Client: A single arginine stands out at this site, in a loop among phenylalanines, valines and glutamates. The target is the bacterial molybdopterin synthase sulfur carrier subunit: MKIELLLFASLKEKVGKSQVVVETNEHCTVQSLLDALFIQHPATNPFAKSIVVSVNREFADRGQVIQANDEVAIFPPVSGG

My starting antibody Fv is: VH: EVKLLESGPGLVAPSESLSITCTISGFSLTSDSVSWIRQPPGKGLEWLGVIKASGSTDFNSLFKSRLSITRDNSKSQVFLEMDSLQTDDTAMYYCAKQWIPGIMEYWGQGTSVTVSS VL: EIVMTQSPKFMSTSIGDRVNITCKATQNSRIYVTWYQQKPGQSPQALIFLNLIRHTGVPARFTGSGSGTDFTLTINNVKSEDLADYFCLQYHGSLRTFGSGTKLEIK

Folding the sequences together gives this model.
């Protein structure tokens, strides 16, 4: 299935786009979606451990299951200020 | 263009109920959340509650027993109801489009509510 | 109960100065902070979210920092248009608590 990811701040700047499409399996968690993102868009790899994810406008844990019509947004790490 | 506009009674007697309508345009109530916030005169902001895109609600525990938040998606309206008003409920009341928790990116201009006998 | 201690309550500063406004929470870990600016007679506007990310259109002289329980909004090179009240908002799960606010005045 195809998931559209919204990118913000330094993630958007690193990738050069405000959103990307990630292809993934039908049974997808936030973590497996991020793993697919890092493979398909390697510029995002430096953020991998600390990336913040929202699903349908709510912050999500990495174990949360993604549905095909979910809106997913990703943000750079909150620490390191 | 995203807009929110609050409409309320202005003046409410003590112990009575408050009803405020937030009319929105430029977004769908089924895609975005609407939060309610108030600001007593000369004081800081108090978050009251939210109605999420799903229709579910969360409330500040200090107000939960007195609050109701509902909506009419076809009219693009969100409703705040508050019971048993006292003089310390006097405030400017705002609705705001909430993108994700804690990020109210668009606010209405607010409606002033005075509670006095 | 989560308490946000915001300081200072009031600050008078000069154009060109550097200003620090702090919020301290009683609960640590996984706390996110948004900073709001409220100019006189206006509704609040988001400045910084997720502790350090500038909202669209916010000048680079506004920076956010901190993690855990201690968070700072820094205004470098203060300008006359920065006359406002500033609020932090903490969120953790479904809980949302505003700080008490800081009034910034320009001498």
């Amino acid at each position: 299935m195809k998931i559209e990811l919204l990118l913000f701040a330094s993630l958007k700047e690193k990738v050069g786009k405000s959103q990307v499409v990630v292809e993934t399996n039908e049974h997808c968690t936030v973590q497996s979606l991020l793993d697919a993102l890092f493979i398909q868009h390697p510029a995002t790899n430096p953020f991998a451990k600390s990336i913040v994810v929202s699903v349908n406008r709510e912050f999500a844990d990495r174990g949360q299951v993604i549905q095909a019509n979910d809106e997913v947004a990703i943000f750079p790490p909150v620490s390191g200020g | 263009e995203v807009k929110l506009l609050e409409s309320g009674p202005g003046l409410v007697a003590p112990s009575e109920s408050l009803s405020i309508t937030c009319t929105i345009s430029g977004f769908s109530l089924t895609s975005d959340s609407v939060s309610w916030i108030r600001q007593p005169p000369g004081k800081g902001l108090e978050w009251l509650g939210v109605i999420k895109a799903s229709g579910s609600t969360d409330f500040n525990s200090l107000f939960k027993s007195r609050l109701s938040i509902t909506r009419d998606n076809s009219k693009s309206q969100v409703f705040l109801e508050m019971d048993s008003l006292q003089t310390d409920d006097t405030a400017m009341y705002y609705c705001a489009k909430q993108w994700i928790p804690g990020i109210m990116e668009y606010w209405g201009q607010g409606t002033s509510v005075t509670v006095s006998s | 109960e989560i308490v946000m201690t915001q300081s200072p309550k009031f600050m008078s500063t000069s154009i060109g100065d550097r200003v620090n406004i702090t919020c301290k929470a009683t609960q640590n870990s996984r706390i996110y902070v948004t900073w709001y600016q409220q100019k006189p007679g206006q509704s609040p506007q988001a400045l910084i979210f997720l502790n350090l990310i500038r909202h669209t259109g916010v000048p680079a002289r506004f920076t956010g920092s901190g993690s855990g329980t201690d968070f700072t909004l820094t205004i470098n090179n203060v300008k006359s248009e920065d006359l406002a009240d500033y609020f932090c908002l903490q969120y953790h799960g479904s809980l949302r608590t505003f700080g008490s606010g800081t009034k910034l005045e320009i001498k």

Consultant: Every complex here is modeled, and every binding outcome is a prediction rather than a measurement. Numbering runs sequentially along each chain. Binder residues carry VH or VL, and the rest belong to the target. Each design is compared with the parent, the best so far. The starting Fv has no reliable placement on the target.

Client: What does VH P101E with VL Y32V+L50M+Y91F do?

Consultant: Predicted binding is reduced. These mutations add charge to CDR-H3 and alter all three VL loops, but neither version docks convincingly, so contacts cannot explain the drop.

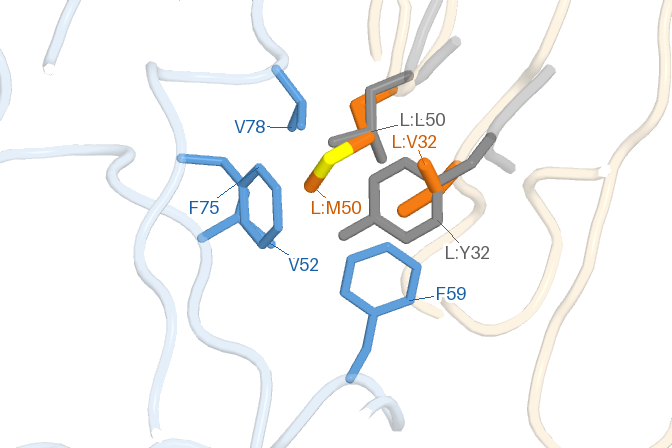
VL L50M and Y32V near target V52, F59, F75 and V78, with old side chains gray, new ones orange and target residues blue. Each close-up shows one of several predicted models, with close polar atoms joined by dashes; only those that persist from model to model count as bonds in the text.

Client: And VH W99L with VL L50I+N51I?

Consultant: That design underperforms in silico. CDR-H3 loses a large ring and CDR-L2 becomes more hydrophobic, with the binding mode still unresolved.

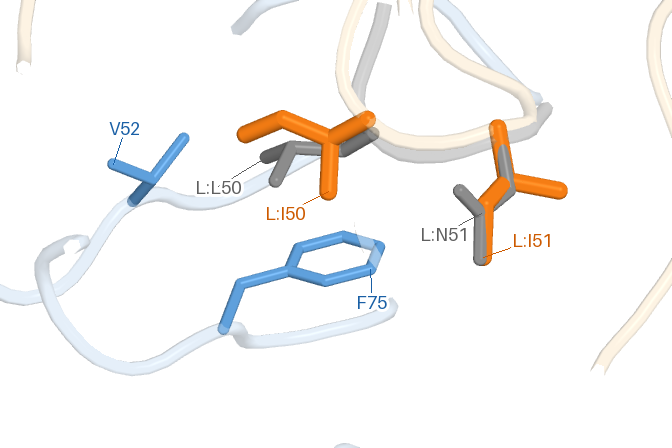
VL L50I and N51I near target V52 and F75, with the old binder laid onto the new pose.

Client: How about VH K97S with VL Y32F+Y91F?

Consultant: The calculation disfavors it. Removing a CDR-H3 charge and the hydroxyls of two VL tyrosines yields no dependable pose, and the starting Fv remains the parent.

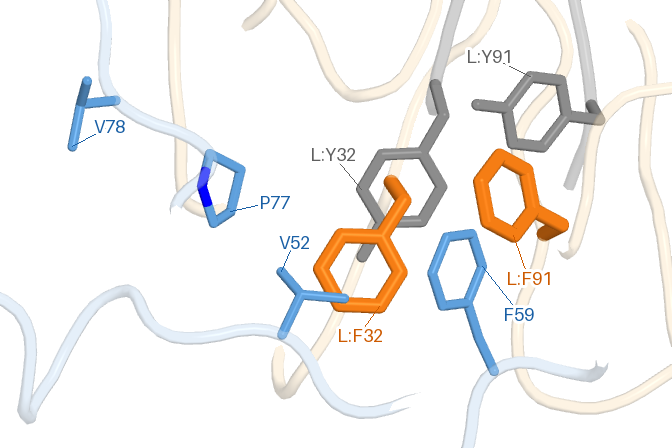
VL Y32F and Y91F near target V52, F59, P77 and V78.

Client: What about VH S31R+S56K+I100L?

Consultant: Predicted affinity rises sharply, and this becomes the parent. A defined interface appears, with VH L100 in CDR-H3 resting against target R57, F59 and F75. VH R31 in CDR-H1 hydrogen-bonds to R57 through its backbone, while VH K56 in CDR-H2 makes no lasting contact. Leucine branches farther from the backbone than isoleucine and may fit better among the rings, but the three mutations cannot be credited separately.

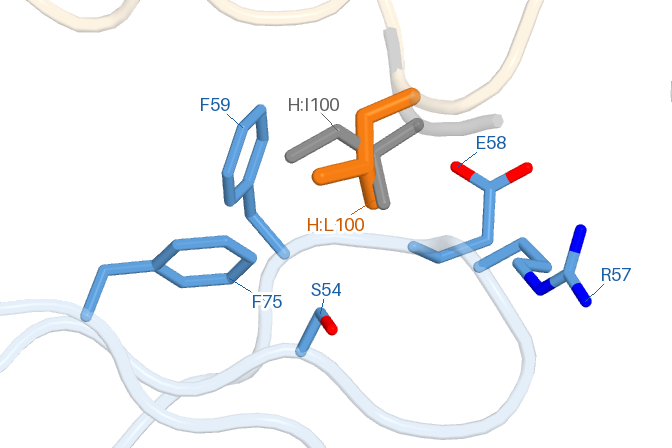
VH I100L near target S54, R57, E58, F59 and F75.

Client: On that parent, what happens with VL Y32L+L50F+L52S+Y91F?

Consultant: It is predicted to impair binding severely. VL positions 32, 50 and 52 all lose target V78, although VL N51 now leans on it. VL L32 shifts to F59, VL F50 keeps F59 and F75, and VL F91 stays on F59. VL F49 and I53 also leave F75, and the latter leaves P76, suggesting that VL sits less snugly on this hydrophobic surface.

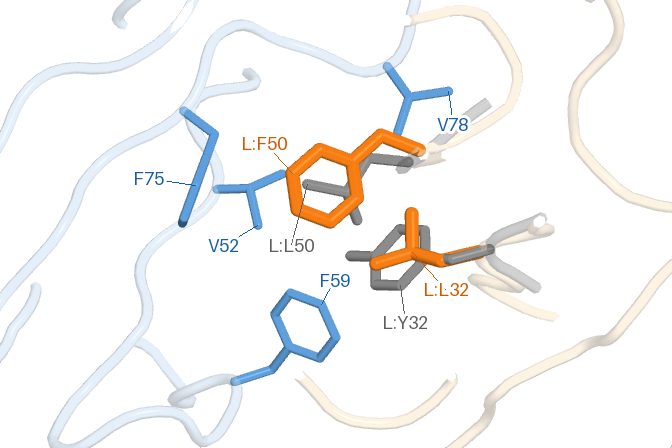
VL L50F and Y32L near target V52, F59, F75 and V78.

Client: And VH W99Y+L100I with VL L50A+L52M?

Consultant: This is strongly disfavored by the calculation, and the pose becomes uncertain. In the parent, VH W99 lies against target F8, R57 and F75, VH L100 sits beside it, VL L50 spans F59, F75 and V78, and VL L52 meets V78. Shrinking or reshaping several of these side chains probably leaves the target's rings poorly covered.

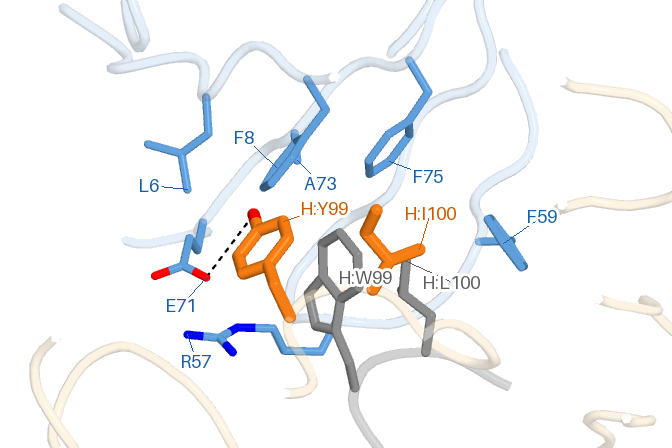
VH W99Y and L100I near target L6, F8, R57, F59, E71, A73 and F75.

Client: What of VH L100Y+P101T with VL F49I+L52I?

Consultant: Predicted affinity falls steeply, with no trustworthy complex left. The parent's VH P101 sits against target E58 and F59, and its framework residue VL F49 meets F75. Losing proline's rigidity, enlarging the neighboring leucine or removing the framework ring could each contribute.

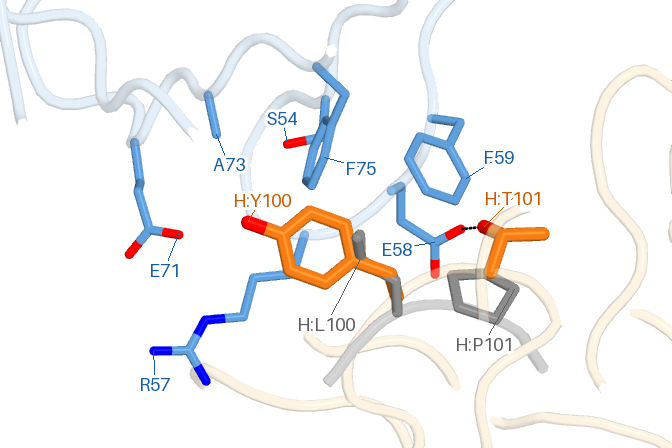
VH L100Y and P101T near target S54, R57, E58, F59, E71, A73 and F75.

Client: Suppose the tryptophan moves along, in VH W99Q+L100W with VL N51W?

Consultant: The design underperforms badly in silico and loses its defined placement. Glutamine offers target F8 and F75 no aromatic face, and tryptophan may be too large for the leucine's space. VL N51W also removes the amide suited to the parent's hydrogen bond with the V78 backbone.

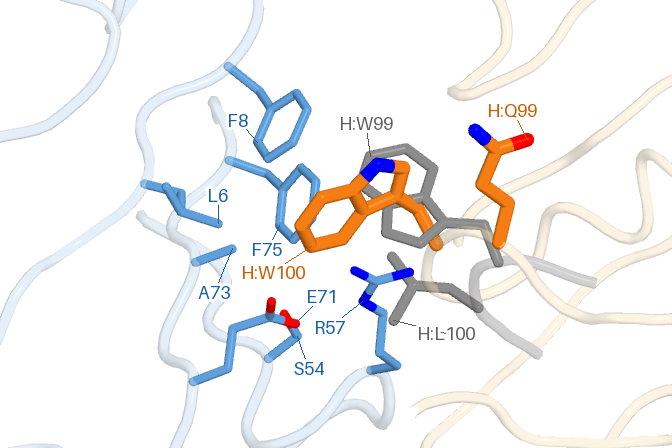
VH L100W and W99Q near target L6, F8, S54, R57, E71, A73 and F75.

Client: How does VH R31D+W99Y with VL I53M fare?

Consultant: Predicted binding is greatly reduced. Despite its opposite charge, VH D31 only grazes target R57, and the backbone hydrogen bond is gone. VH Y99 keeps F8 and R57 but loses F75, while VL M53 in CDR-L2 keeps F75 and P76 but loses A9. VH L100 gains S54 as VH P101 leaves E58. Tyrosine seems too small to bridge F8 and F75.

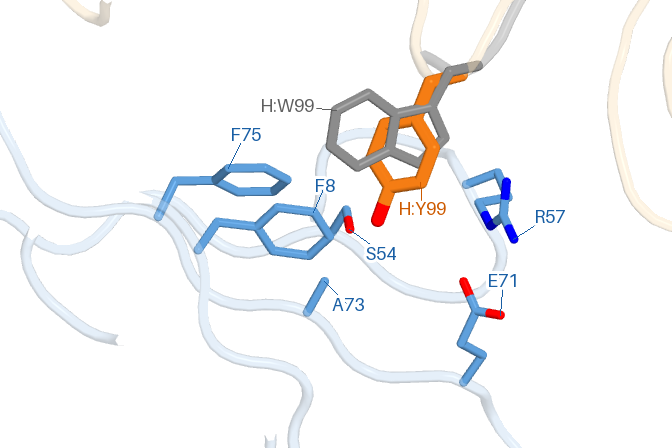
VH W99Y near target F8, S54, R57, E71, A73 and F75.

Client: And VL Y32W+L50I+I53W?

Consultant: The calculation strongly disfavors that too. VL W32 loses steady contact with the target, VL I50 trades F75 and V78 for V52 while keeping F59, and VL W53 holds A9 and F75 but loses P76. VH L100 picks up S54, but VL F49 leaves F75. Shape apparently matters more here than added hydrophobic bulk.

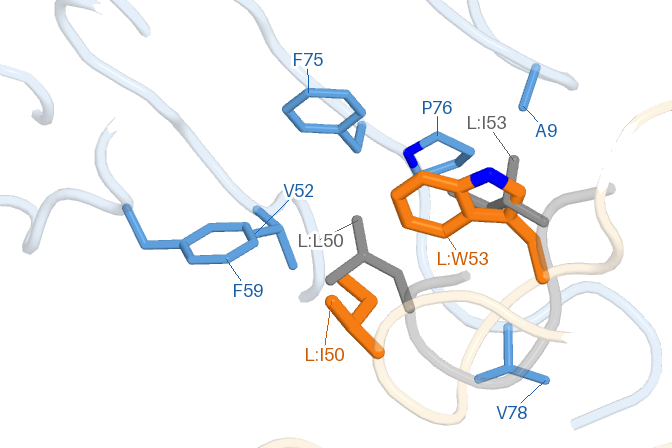
VL I53W and L50I near target A9, V52, F59, F75, P76 and V78.

Client: What about VH S33G with VL I31V+L52T+G93R?

Consultant: Predicted binding is improved, and all four mutations pass into the new parent. The contacts hardly explain it. VH G33 and VL R93 have no persistent partner, just as before, VL V31 now brushes target V78, and VL T52 gives up the leucine's contact with it. That contact therefore looks dispensable.

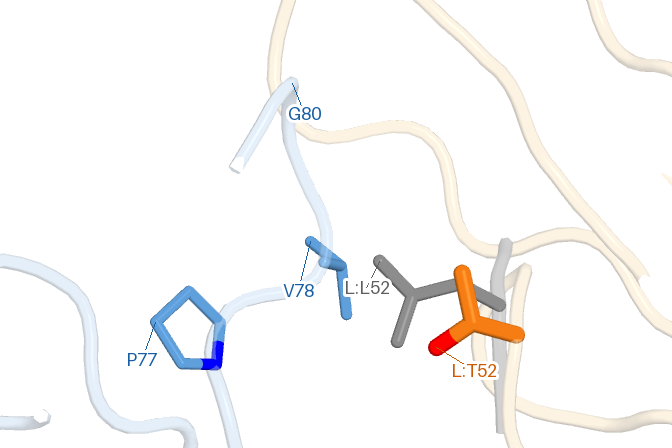
VL L52T near target P77, V78 and G80.

Client: From there, VH R31Y+L100F+P101M with VL V31I?

Consultant: Predicted affinity falls a long way. VH F100 keeps target R57 and F75 and reaches F8, E71 and A73, but leaves F59. VH M101 spreads over S54, E58, F59 and F75 and makes a backbone hydrogen bond with R57. VH Y31 retains its own backbone bond to R57, and VL Y91 gains a hydrogen bond to E58.

Client: Is anything lost elsewhere?

Consultant: VH W99 leaves R57, VH K52 leaves E58, VL I31 no longer brushes V78, and VL N51 loses its bond to the V78 backbone. The larger CDR-H3 residues may displace their neighbors, so new contacts need not mean a better fit.

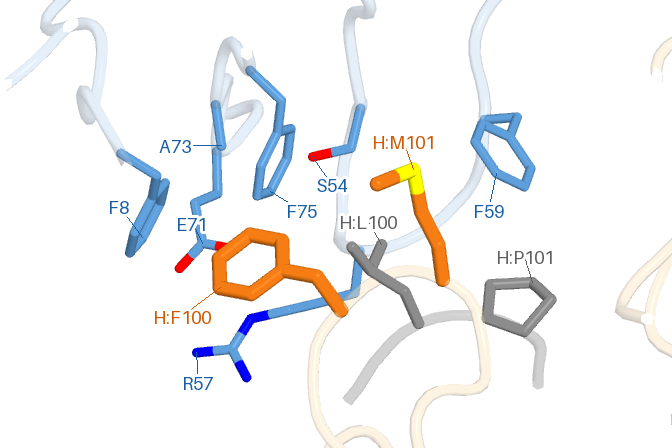
VH L100F and P101M near target F8, S54, R57, F59, E71, A73 and F75.

Client: And VH L100F with VL N51Y+Y91W?

Consultant: It is predicted to impair binding heavily, and the docking is unreliable. All three side chains grow where the parent already meets the target: VH L100 at R57, F59 and F75, VL N51 at V78, and VL Y91 in CDR-L3 at F59. Crowding is a plausible cause.

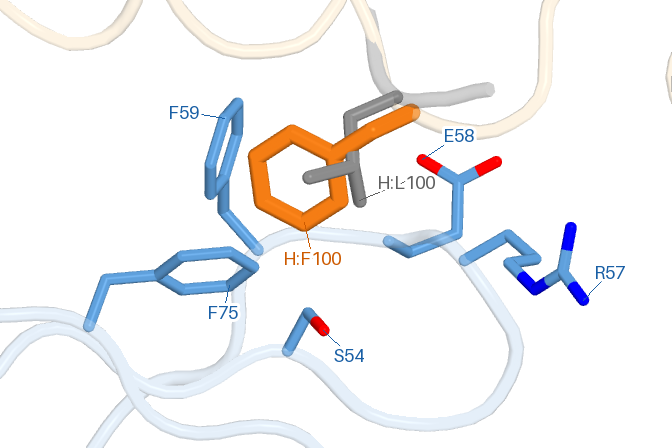
VH L100F near target S54, R57, E58, F59 and F75, with the variant laid onto the earlier design's pose.

Client: What does VH R31K+D32R with VL I53E+Y91R give?

Consultant: Predicted binding is much reduced, with no settled pose. The parent's VH D32 forms a salt bridge with target R57, which arginine would likely repel. The VL mutations put charges where the parent meets nonpolar A9, F75, P76 and F59, and burying those is probably costly.

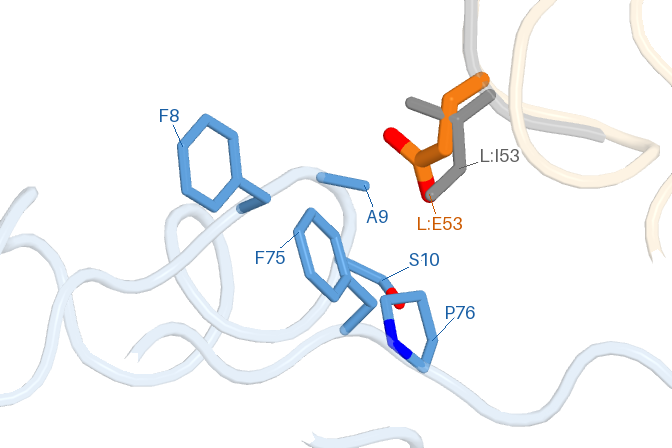
VL I53E near target F8, A9, S10, F75 and P76, with the variant laid onto the earlier design's pose.

Client: How about VH D32N+E105D with VL H55L?

Consultant: This outperforms the parent in silico and is carried forward. VH N32 replaces the salt bridge to target R57 with a hydrogen bond and close packing. VH D105 and VL L55, like their predecessors, make no regular target contact. VH R31 loses its backbone bond to R57, and VH K52 loses its packing and salt bridge with E58. A neutral partner evidently can serve R57, though the source of the gain is unclear.

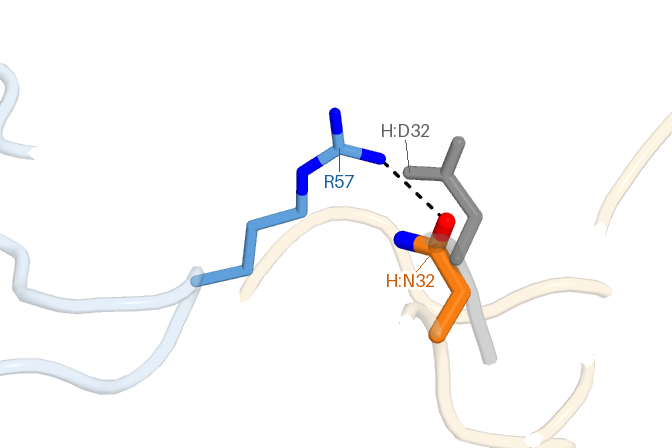
VH D32N beside target R57.

Client: Which design is best overall?

Consultant: That one, with a confidently modeled interface and predicted binding far above the start. It carries VH S31R+D32N+S33G+S56K+I100L+E105D and VL I31V+L52T+H55L+G93R: VH: EVKLLESGPGLVAPSESLSITCTISGFSLTRNGVSWIRQPPGKGLEWLGVIKASGKTDFNSLFKSRLSITRDNSKSQVFLEMDSLQTDDTAMYYCAKQWLPGIMDYWGQGTSVTVSS VL: EIVMTQSPKFMSTSIGDRVNITCKATQNSRVYVTWYQQKPGQSPQALIFLNTIRLTGVPARFTGSGSGTDFTLTINNVKSEDLADYFCLQYHRSLRTFGSGTKLEIK

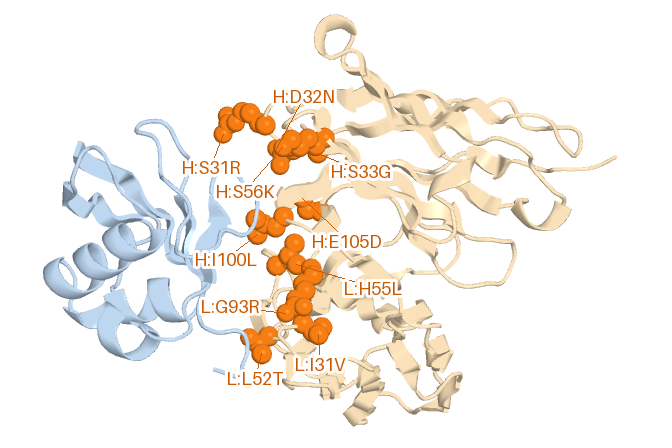
The whole final complex, with the target pale blue, the binder pale orange and side chains that differ from the start as orange spheres.

Client: So what does this target want from a binder?

Consultant: The predictions favor close hydrophobic cover for target F8, F59, F75 and V78. CDR-H3 supplies the broad ring of VH W99 across F8 and F75, the medium-sized VH L100 against R57, F59 and F75, and the compact VH P101 at E58 and F59. VL adds aromatics, with Y32 on V52, F59 and V78, F49 on F75, and Y91 on F59. Between them, aliphatic VL L50 spans F59, F75 and V78, and VL I53 covers A9, F75 and P76.

Polar groups finish the rim. VH N32 hydrogen-bonds to R57, VH R31 forms a salt bridge with E71, VL N51 bonds to the V78 backbone, and VL S67 touches S79. The calculation disfavors designs with aromatics at VH 100 or VL 51, smaller residues at VH 99, or charges on the hydrophobic patch. Arginine at VH 32 also looks risky, with VH R31 and K97 already near R57. Because the mutations come in groups, each single-position preference remains an inference.